# Antibody Fv mutants against a thioredoxin-like fold domain-containing protein

Target, a thioredoxin-like fold domain-containing protein from Oscillospiraceae bacterium (residues without a prefix): MKKLKVFILKNCPYCIRAIAYINELVKENSAYADIEVEYIDERKDSAIADKYDYFYVPSFYIEEKKVFEGAIDKDGVRKILDKFI

Starting Fv (heavy chain H: and light chain L:, each numbered sequentially): VH: QVQLVQSEAEVKKPGSSVKVSCKASGGTSEDYITSWVRQAPGQGLEWMGGIFDDFDYPNYAQKFQGRVTITADKSTSTAYMELSSLRSEDTAVYYCARFDLQDPRKNEQEGDYWGQGTLVTVSS VL: DIQMTQSPSSLSASVGDRVTITCRASQSIKRLLNWYQQKPGKAPKLLIYAASSLASGVPSRFSGSGSGTDFTLTISSLQPEDFATYYCQQHLSFPFTFGQGTKVEIK

Modelled complex:
Amino acid sequence: MKKLKVFILKNCPYCIRAIAYINELVKENSAYADIEVEYIDERKDSAIADKYDYFYVPSFYIEEKKVFEGAIDKDGVRKILDKFI
Amino acid sequence: QVQLVQSEAEVKKPGSSVKVSCKASGGTSEDYITSWVRQAPGQGLEWMGGIFDDFDYPNYAQKFQGRVTITADKSTSTAYMELSSLRSEDTAVYYCARFDLQDPRKNEQEGDYWGQGTLVTVSS
Amino acid sequence: DIQMTQSPSSLSASVGDRVTITCRASQSIKRLLNWYQQKPGKAPKLLIYAASSLASGVPSRFSGSGSGTDFTLTISSLQPEDFATYYCQQHLSFPFTFGQGTKVEIK
Repeated sequence: MKKLKVFILKNCPYCIRAIAYINELVKENSAYADIEVEYIDERKDSAIADKYDYFYVPSFYIEEKKVFEGAIDKDGVRKILDKFI
Repeated sequence: QVQLVQSEAEVKKPGSSVKVSCKASGGTSEDYITSWVRQAPGQGLEWMGGIFDDFDYPNYAQKFQGRVTITADKSTSTAYMELSSLRSEDTAVYYCARFDLQDPRKNEQEGDYWGQGTLVTVSS
Repeated sequence: DIQMTQSPSSLSASVGDRVTITCRASQSIKRLLNWYQQKPGKAPKLLIYAASSLASGVPSRFSGSGSGTDFTLTISSLQPEDFATYYCQQHLSFPFTFGQGTKVEIK
């Protein structure tokens, strides 16, 4: 099963919003329920995060490829989750 | 365009609480944080806390944790800040402000609207 | 918390002078920095957002630069209406901390 990696910063409003959208969408649509989401904090987990080529958070990766970087709305998150269906 | 109108100035005694309101009119932006910022006489700006209106998710500066409560009422487009256990050093102008959550890398004007300020004087 | 340190804390200048104010973040804030102007008795006014983008209605003599931890506000030719206090503020993470402010006074 493919994982969704999301690089974040604690207390970043853009990340808080993206996480809320992921949680909302998973609740609204059971097709997303089996998606494994891994959150990586770029400060707490810098040894991992420093290996990836991004600048803005949140940054979304599937199978080690960046699929989105920066501020994201709910429709943007839905499009990312749809890649697992 | 958003206009933010705050409640009137208040004079309070030490140990009491104050609740300042911030009513929005005009625009309908959905993705914003309502922040509260204070400024003591002759001093700089100090961010106290803010709230995601849509998520009812307040965040407070550590200095005010335990004394401040920030809420929002979407039905009236009004945010509130309540500061308890008032001291003389809490005498300040209290501002509300709205900050849109847009991608700052994009070359687009973001909303950044401020209320007129509410003077709270704490004196015995 | 991300600390924001402005320099200088005050300065005196003449009309027509070039003014430079710096702001340093204690850790990277990427480009998520705003500059505000505040005159006595008034709410702050947004000048620059996203480090270098000019807010609507702000004169082109104001400019901002920087990324990461070091940021600069420049006024290319100071005007009488520019005597005010200037603040930087980071918007990357809560708490949205302000710098201490820079008061620009007439010489």

All structures here were computed rather than measured, so every effect on binding is a prediction.

## L:S93L

L:S93L, in CDR-L3, was predicted to improve binding. L:Ser93 had rested against target Asn11 alone, whereas leucine also reached Leu9 and Cys12 in the same loop. The larger, nonpolar side chain probably covered hydrophobic surface that serine was too short to reach. This mutant became the parent sequence.

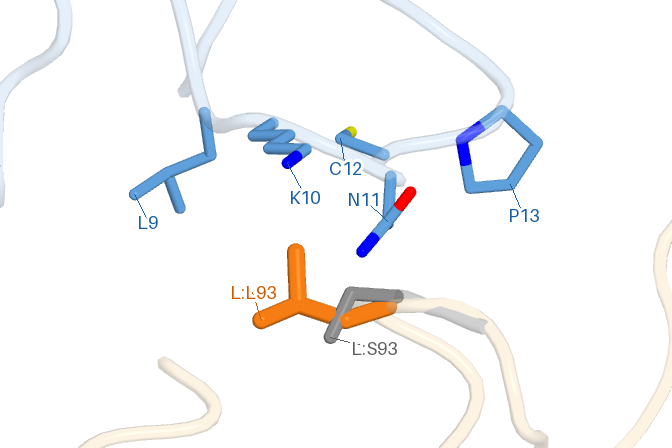
L:S93L beside target residues Leu9 through Pro13, with the old side chain in gray, the new one in orange and the target's residues in blue. The close-ups each come from a single predicted structure, whose polar contacts are dashed; the discussion ignores those that don't recur across predictions.

## L:L32V/L:L92G

The L:L32V/L:L92G mutant was far less likely to bind, by the model. Valine in CDR-L1 kept the contact with target Tyr14, but glycine in CDR-L3 gave up Leu9 and only grazed Asn11, Cys12 and Pro13. Although L:His91 gained a hydrogen bond to Tyr14, H:Ile33 lost Pro13, L:Lys30 lost Tyr56 and L:Leu93 lost Asn11. Shrinking both leucines may have loosened the fit broadly, but their effects could not be separated.

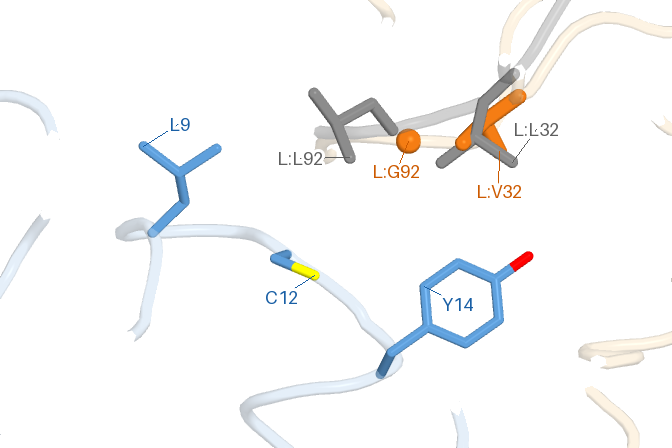
L:L32V and L:L92G with target Leu9, Cys12 and Tyr14.

## L:K30R

Binding was predicted to be strongly impaired by L:K30R in CDR-L1. Arginine preserved both the salt bridge to target Glu42 and the hydrogen bond to the Phe55 backbone. It did not reproduce lysine's packing against Phe55 and Tyr56, though H:Pro104 picked up Tyr56. With the charge unchanged, the broad guanidinium group may simply have fitted this site less well than lysine's slender tip.

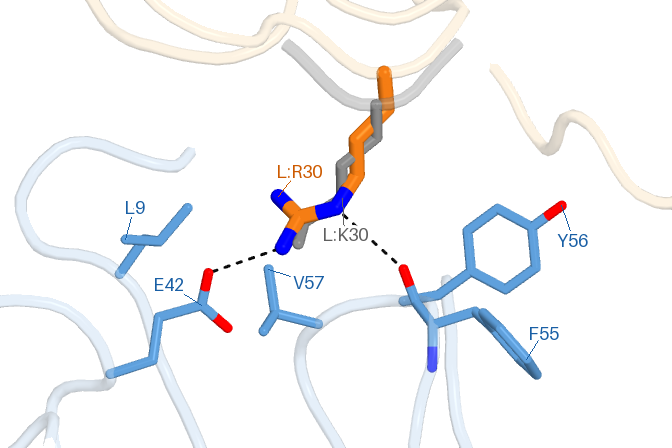
L:K30R among target Leu9, Glu42, Phe55, Tyr56 and Val57.

## H:I33A/H:L101F

Combining H:I33A with H:L101F made binding much less likely, by the model. Alanine in CDR-H1 no longer reached target Pro13. In CDR-H3, phenylalanine still met Pro13 and Tyr14 but lost the packing and the backbone hydrogen bond that H:Leu101 had made with Arg17. L:Phe94 also lost its packing against Asn11. A gap at one position, a rigid ring at the other, or both could have spoiled the fit against the target helix.

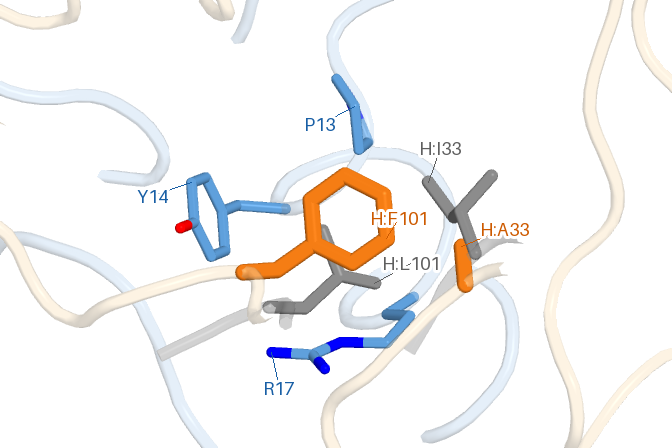
H:I33A and H:L101F with target Pro13, Tyr14 and Arg17.

## L:L93I

L:L93I left predicted binding about the same. Isoleucine covered target Leu9, Asn11 and Cys12 as leucine had, while H:Pro104 and L:Leu32 gained contact with Tyr56. Nonpolar bulk appeared to matter more here than where the side chain branched. The parent sequence kept leucine.

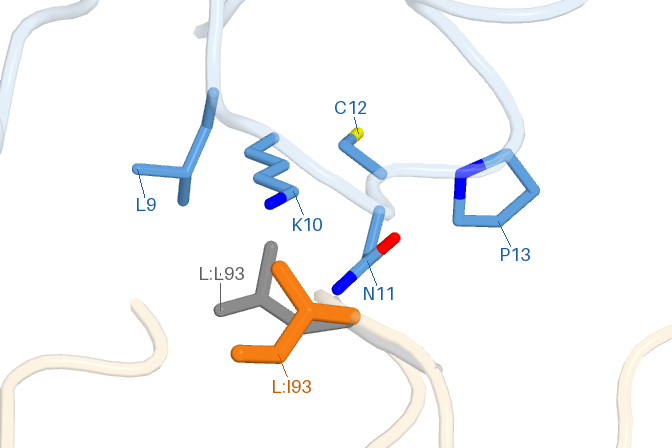
L:L93I against the target stretch from Leu9 to Pro13.

## H:R105T

With H:R105T in CDR-H3, the Fv was about as likely to bind as the parent sequence, by the model. Threonine stayed against target Tyr56 but lacked arginine's hydrogen bond to the Glu69 backbone. That bond seemed to add little, as can happen when water is an equally good partner. The mutation was not kept.

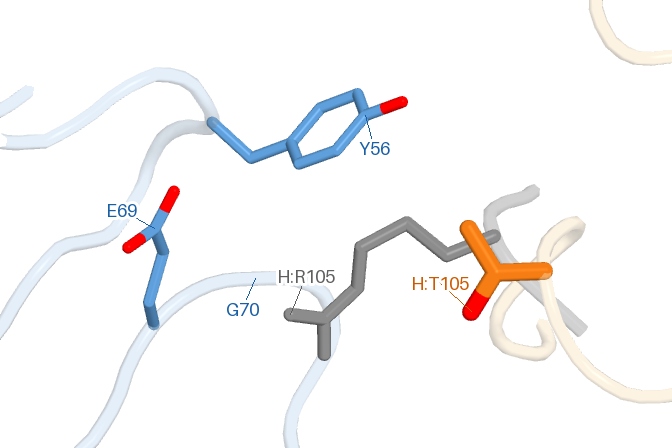
H:R105T near target Tyr56, Glu69 and Gly70.

## H:Y57R/L:L92Q

The pair H:Y57R/L:L92Q was predicted to impair binding. Arginine in CDR-H2 still lay against target Ile16, and glutamine in CDR-L3 against Leu9, so the contacts did not explain the result. Both mutations put a more polar group beside an aliphatic target residue, which may have carried a desolvation cost, but neither was tested alone.

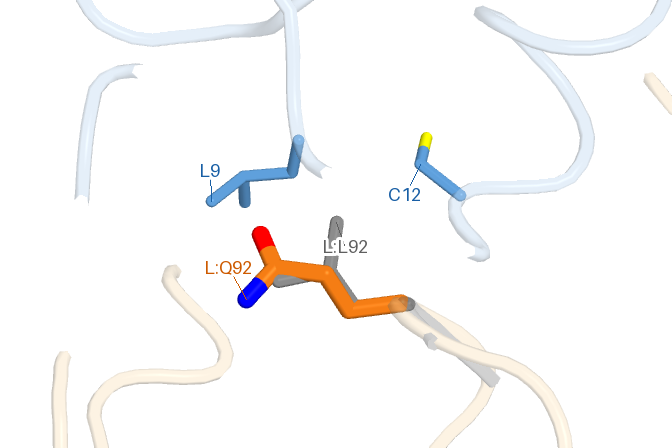
L:L92Q with target Leu9 and Cys12.

## H:I33L/L:L32G

By the model, H:I33L/L:L32G lowered the likelihood of binding. H:Leu33 failed to hold isoleucine's contact with target Pro13, and L:Gly32 had no side chain to offer Tyr14. H:Tyr57 also slipped off Ile16, and H:Leu101 lost its packing against Pro13 and Arg17, while the L:Ser28 backbone gained a hydrogen bond to Arg43. The pattern suggested that the Fv had shifted on the helix, through either mutation or both.

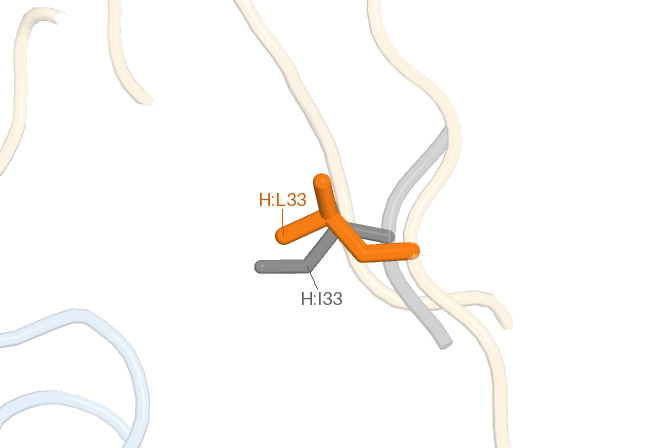
H:I33L with the old binder laid onto the new pose, where no target residue is close enough to be drawn.

## L:F94E

A large impairment of binding was predicted for L:F94E in CDR-L3. L:Phe94 had nestled against target Asn11, Pro13 and Ile16, and its backbone had hydrogen-bonded to that of Asn11. The mutant could not be placed reliably on the target, so its contacts were unknown. Replacing an aromatic ring with a carboxylate on this largely nonpolar patch was the likely cause.

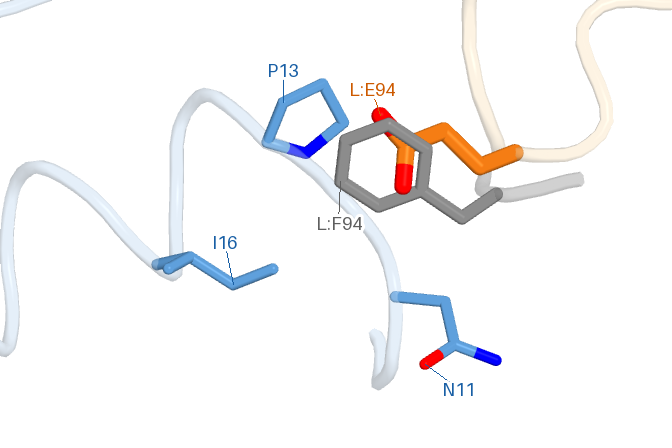
L:F94E with target Asn11, Pro13 and Ile16.

## H:Y57N

H:Y57N made no appreciable difference to predicted binding. Asparagine only brushed target Ile16, which tyrosine had leaned against, but H:Phe52 gained contact with Arg17 and H:Asp53 formed a salt bridge to it. Either the tyrosine contributed little or the rest of CDR-H2 compensated. The parent sequence was unchanged.

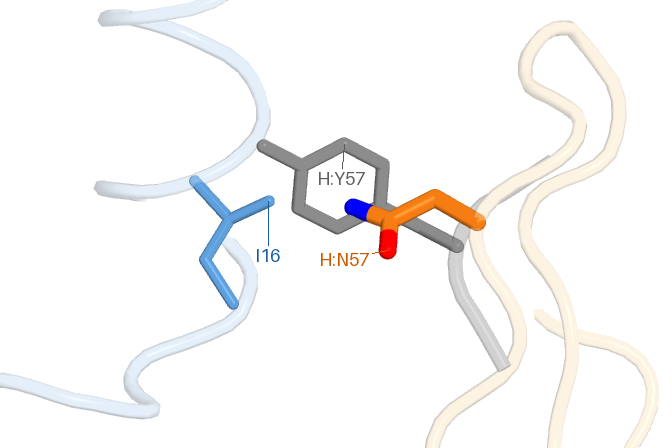
H:Y57N next to target Ile16.

## H:D54T/L:H91Q

The H:D54T/L:H91Q mutant was more likely to bind, by the model. H:Asp54 in CDR-H2 had only skimmed target Tyr21, and threonine made no lasting contact. In CDR-L3, L:Gln91 remained at the fringe of Pro13 and Tyr14, like the histidine before it. The contacts did not account for the gain. An indirect effect on loop shape or charge was possible, but neither mutation could be credited alone. Both joined L:S93L in the parent sequence.

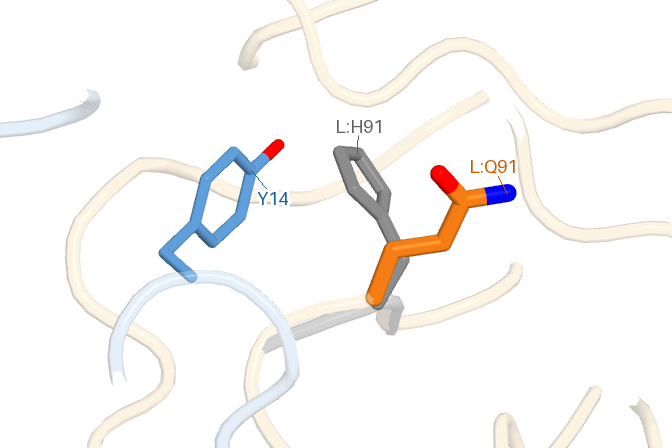
L:H91Q beside target Tyr14.

## H:R105N/L:K30R

Together, H:R105N and L:K30R were predicted to impair binding severely. H:Asn105 lost both target Tyr56 and the Glu69 backbone. H:Leu101 lost its hydrogen bond to Arg17, while H:Phe55 gained contact with Tyr21. L:Arg30 this time retained all of lysine's interactions with Glu42 and Phe55, packing included. L:K30R was a plausible culprit given its earlier result, but its own contacts did not show why, and H:R105N may have contributed.

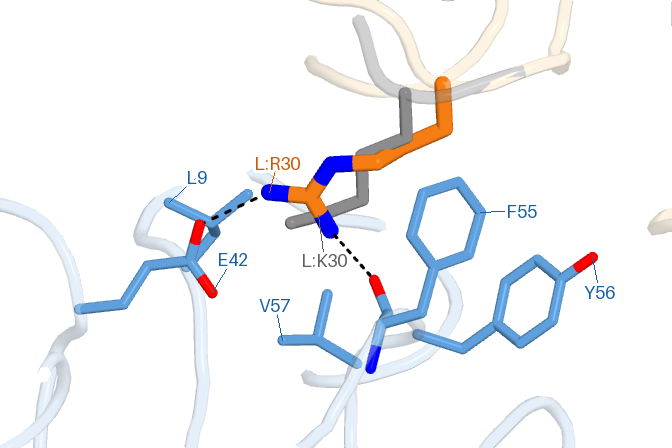
L:K30R with target Leu9, Glu42, Phe55, Tyr56 and Val57.

## H:R105H

Predicted binding held roughly steady with H:R105H. Like threonine, histidine kept the contact with target Tyr56 and gave up the hydrogen bond to the Glu69 backbone. This supported the inference that neither that bond nor arginine's full positive charge was needed. Arginine stayed in the parent sequence.

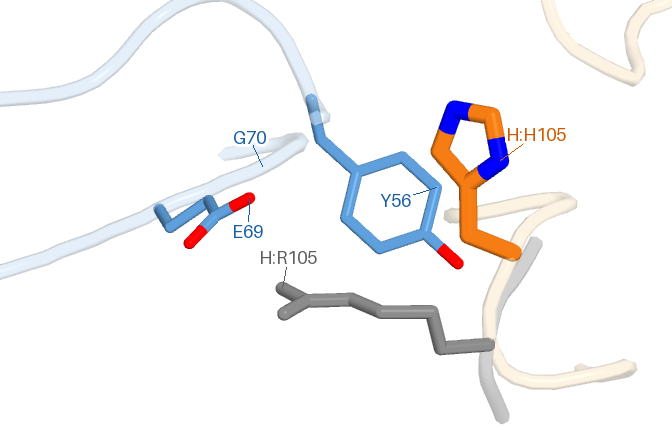
H:R105H alongside target Tyr56, Glu69 and Gly70.

## H:F52L

H:F52L, in CDR-H2, left the Fv about as likely to bind, by the model. The smaller leucine made only glancing contact with target Pro13 and Ile16, where the ring had sat closely, and H:Leu101 lost its hydrogen bond to Arg17. New packing of H:Asp31 against Arg17 and of H:Phe55 against Tyr21 may have offset these losses. The mutation was not carried forward.

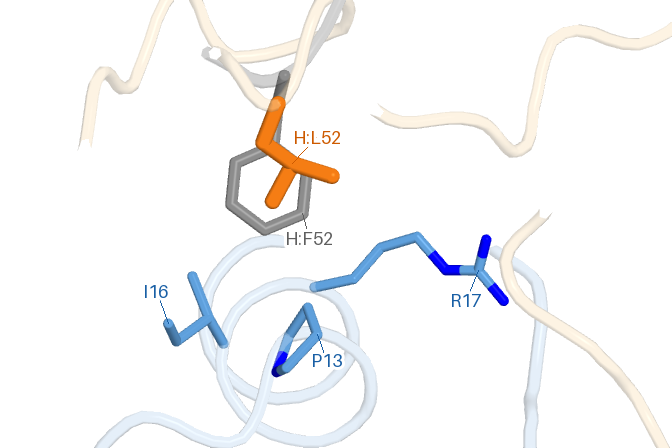
H:F52L with target Pro13, Ile16 and Arg17.

## H:I33S/L:L93K

For H:I33S/L:L93K, binding became far less likely, by the model, and no dependable arrangement of the complex emerged. In the parent sequence, H:Ile33 had touched target Pro13 and L:Leu93 had covered Leu9, Asn11 and Cys12. A small polar serine and a charged lysine would probably both serve these surfaces poorly, though their shares of the loss were unknown.

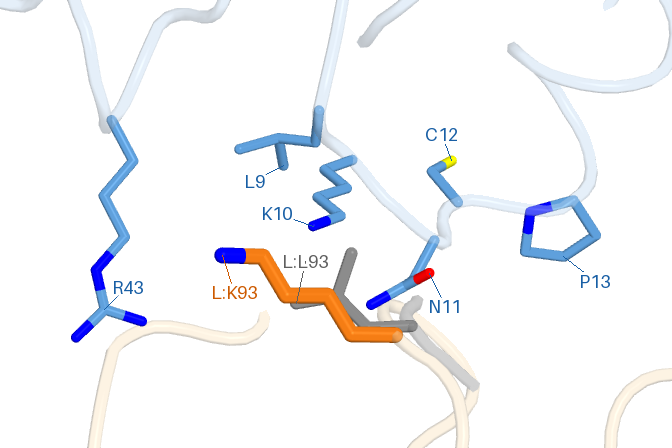
L:L93K laid onto the earlier design's pose, with target Leu9 through Pro13 and Arg43.

## L:L92Y/L:F94G

L:L92Y/L:F94G was predicted to impair binding greatly, and the mutant's position on the target was too uncertain to assign contacts. Glycine removed the ring that had covered target Asn11, Pro13 and Ile16, and may have made CDR-L3 more flexible. Tyrosine may also have crowded the site beside Leu9. Loss of the ring fitted the L:F94E result, although this pair did not isolate it.

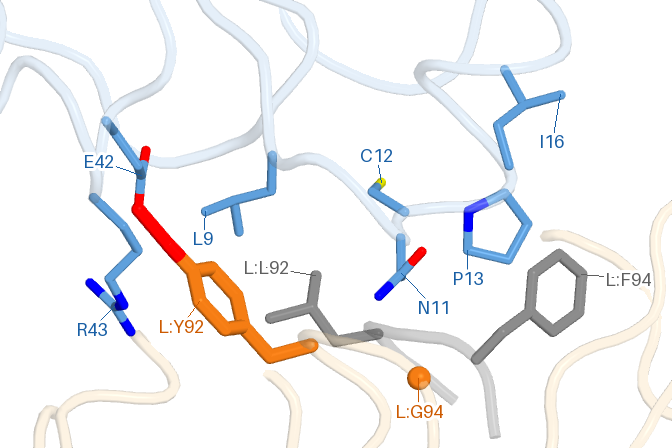
L:L92Y and L:F94G with target Leu9, Asn11, Cys12, Pro13, Ile16, Glu42 and Arg43.

## Final design

The best design overall carried H:D54T/L:H91Q/L:S93L. It was far more likely to bind than the starting Fv, by the model, and its interface was predicted with confidence.

Final sequence: VH: QVQLVQSEAEVKKPGSSVKVSCKASGGTSEDYITSWVRQAPGQGLEWMGGIFDTFDYPNYAQKFQGRVTITADKSTSTAYMELSSLRSEDTAVYYCARFDLQDPRKNEQEGDYWGQGTLVTVSS VL: DIQMTQSPSSLSASVGDRVTITCRASQSIKRLLNWYQQKPGKAPKLLIYAASSLASGVPSRFSGSGSGTDFTLTISSLQPEDFATYYCQQQLLFPFTFGQGTKVEIK

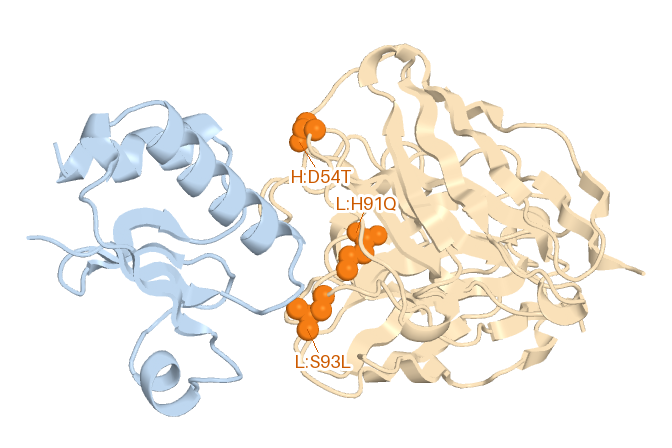
The whole final complex, with the target in pale blue, the binder in pale orange and the side chains that differ from the start as orange spheres.

## What the predictions favored for this target

The predictions favored nonpolar coverage of the target's Leu9 to Cys12 loop and the helix after it. The clearest support was for leucine or isoleucine at L:93 and for L:Phe94, which combined ring packing with a backbone hydrogen bond to Asn11. L:Leu92 against Leu9, L:Leu32 against Tyr14, H:Ile33 against Pro13 and H:Leu101 across Pro13, Tyr14 and Arg17 also looked worth keeping, though they were changed only in double mutants. H:Thr54 and L:Gln91 were favored as a pair, for reasons that remained unclear.

At target Glu42 and Phe55, the predictions preferred lysine to arginine at L:30. The H:Asp31 salt bridge to Arg17 and the nonpolar contacts of H:Phe55 and L:Phe96 with the helix were present in both the starting and final designs but were never tested. There was more latitude at H:52, H:57 and H:105, which tolerated leucine, asparagine, and threonine or histidine, respectively.

The changes to avoid, by the model, were glutamate at L:94, arginine at L:30, and combinations that shrank, reshaped or added polarity to the side chains clustered around Leu9, Pro13 and Tyr14.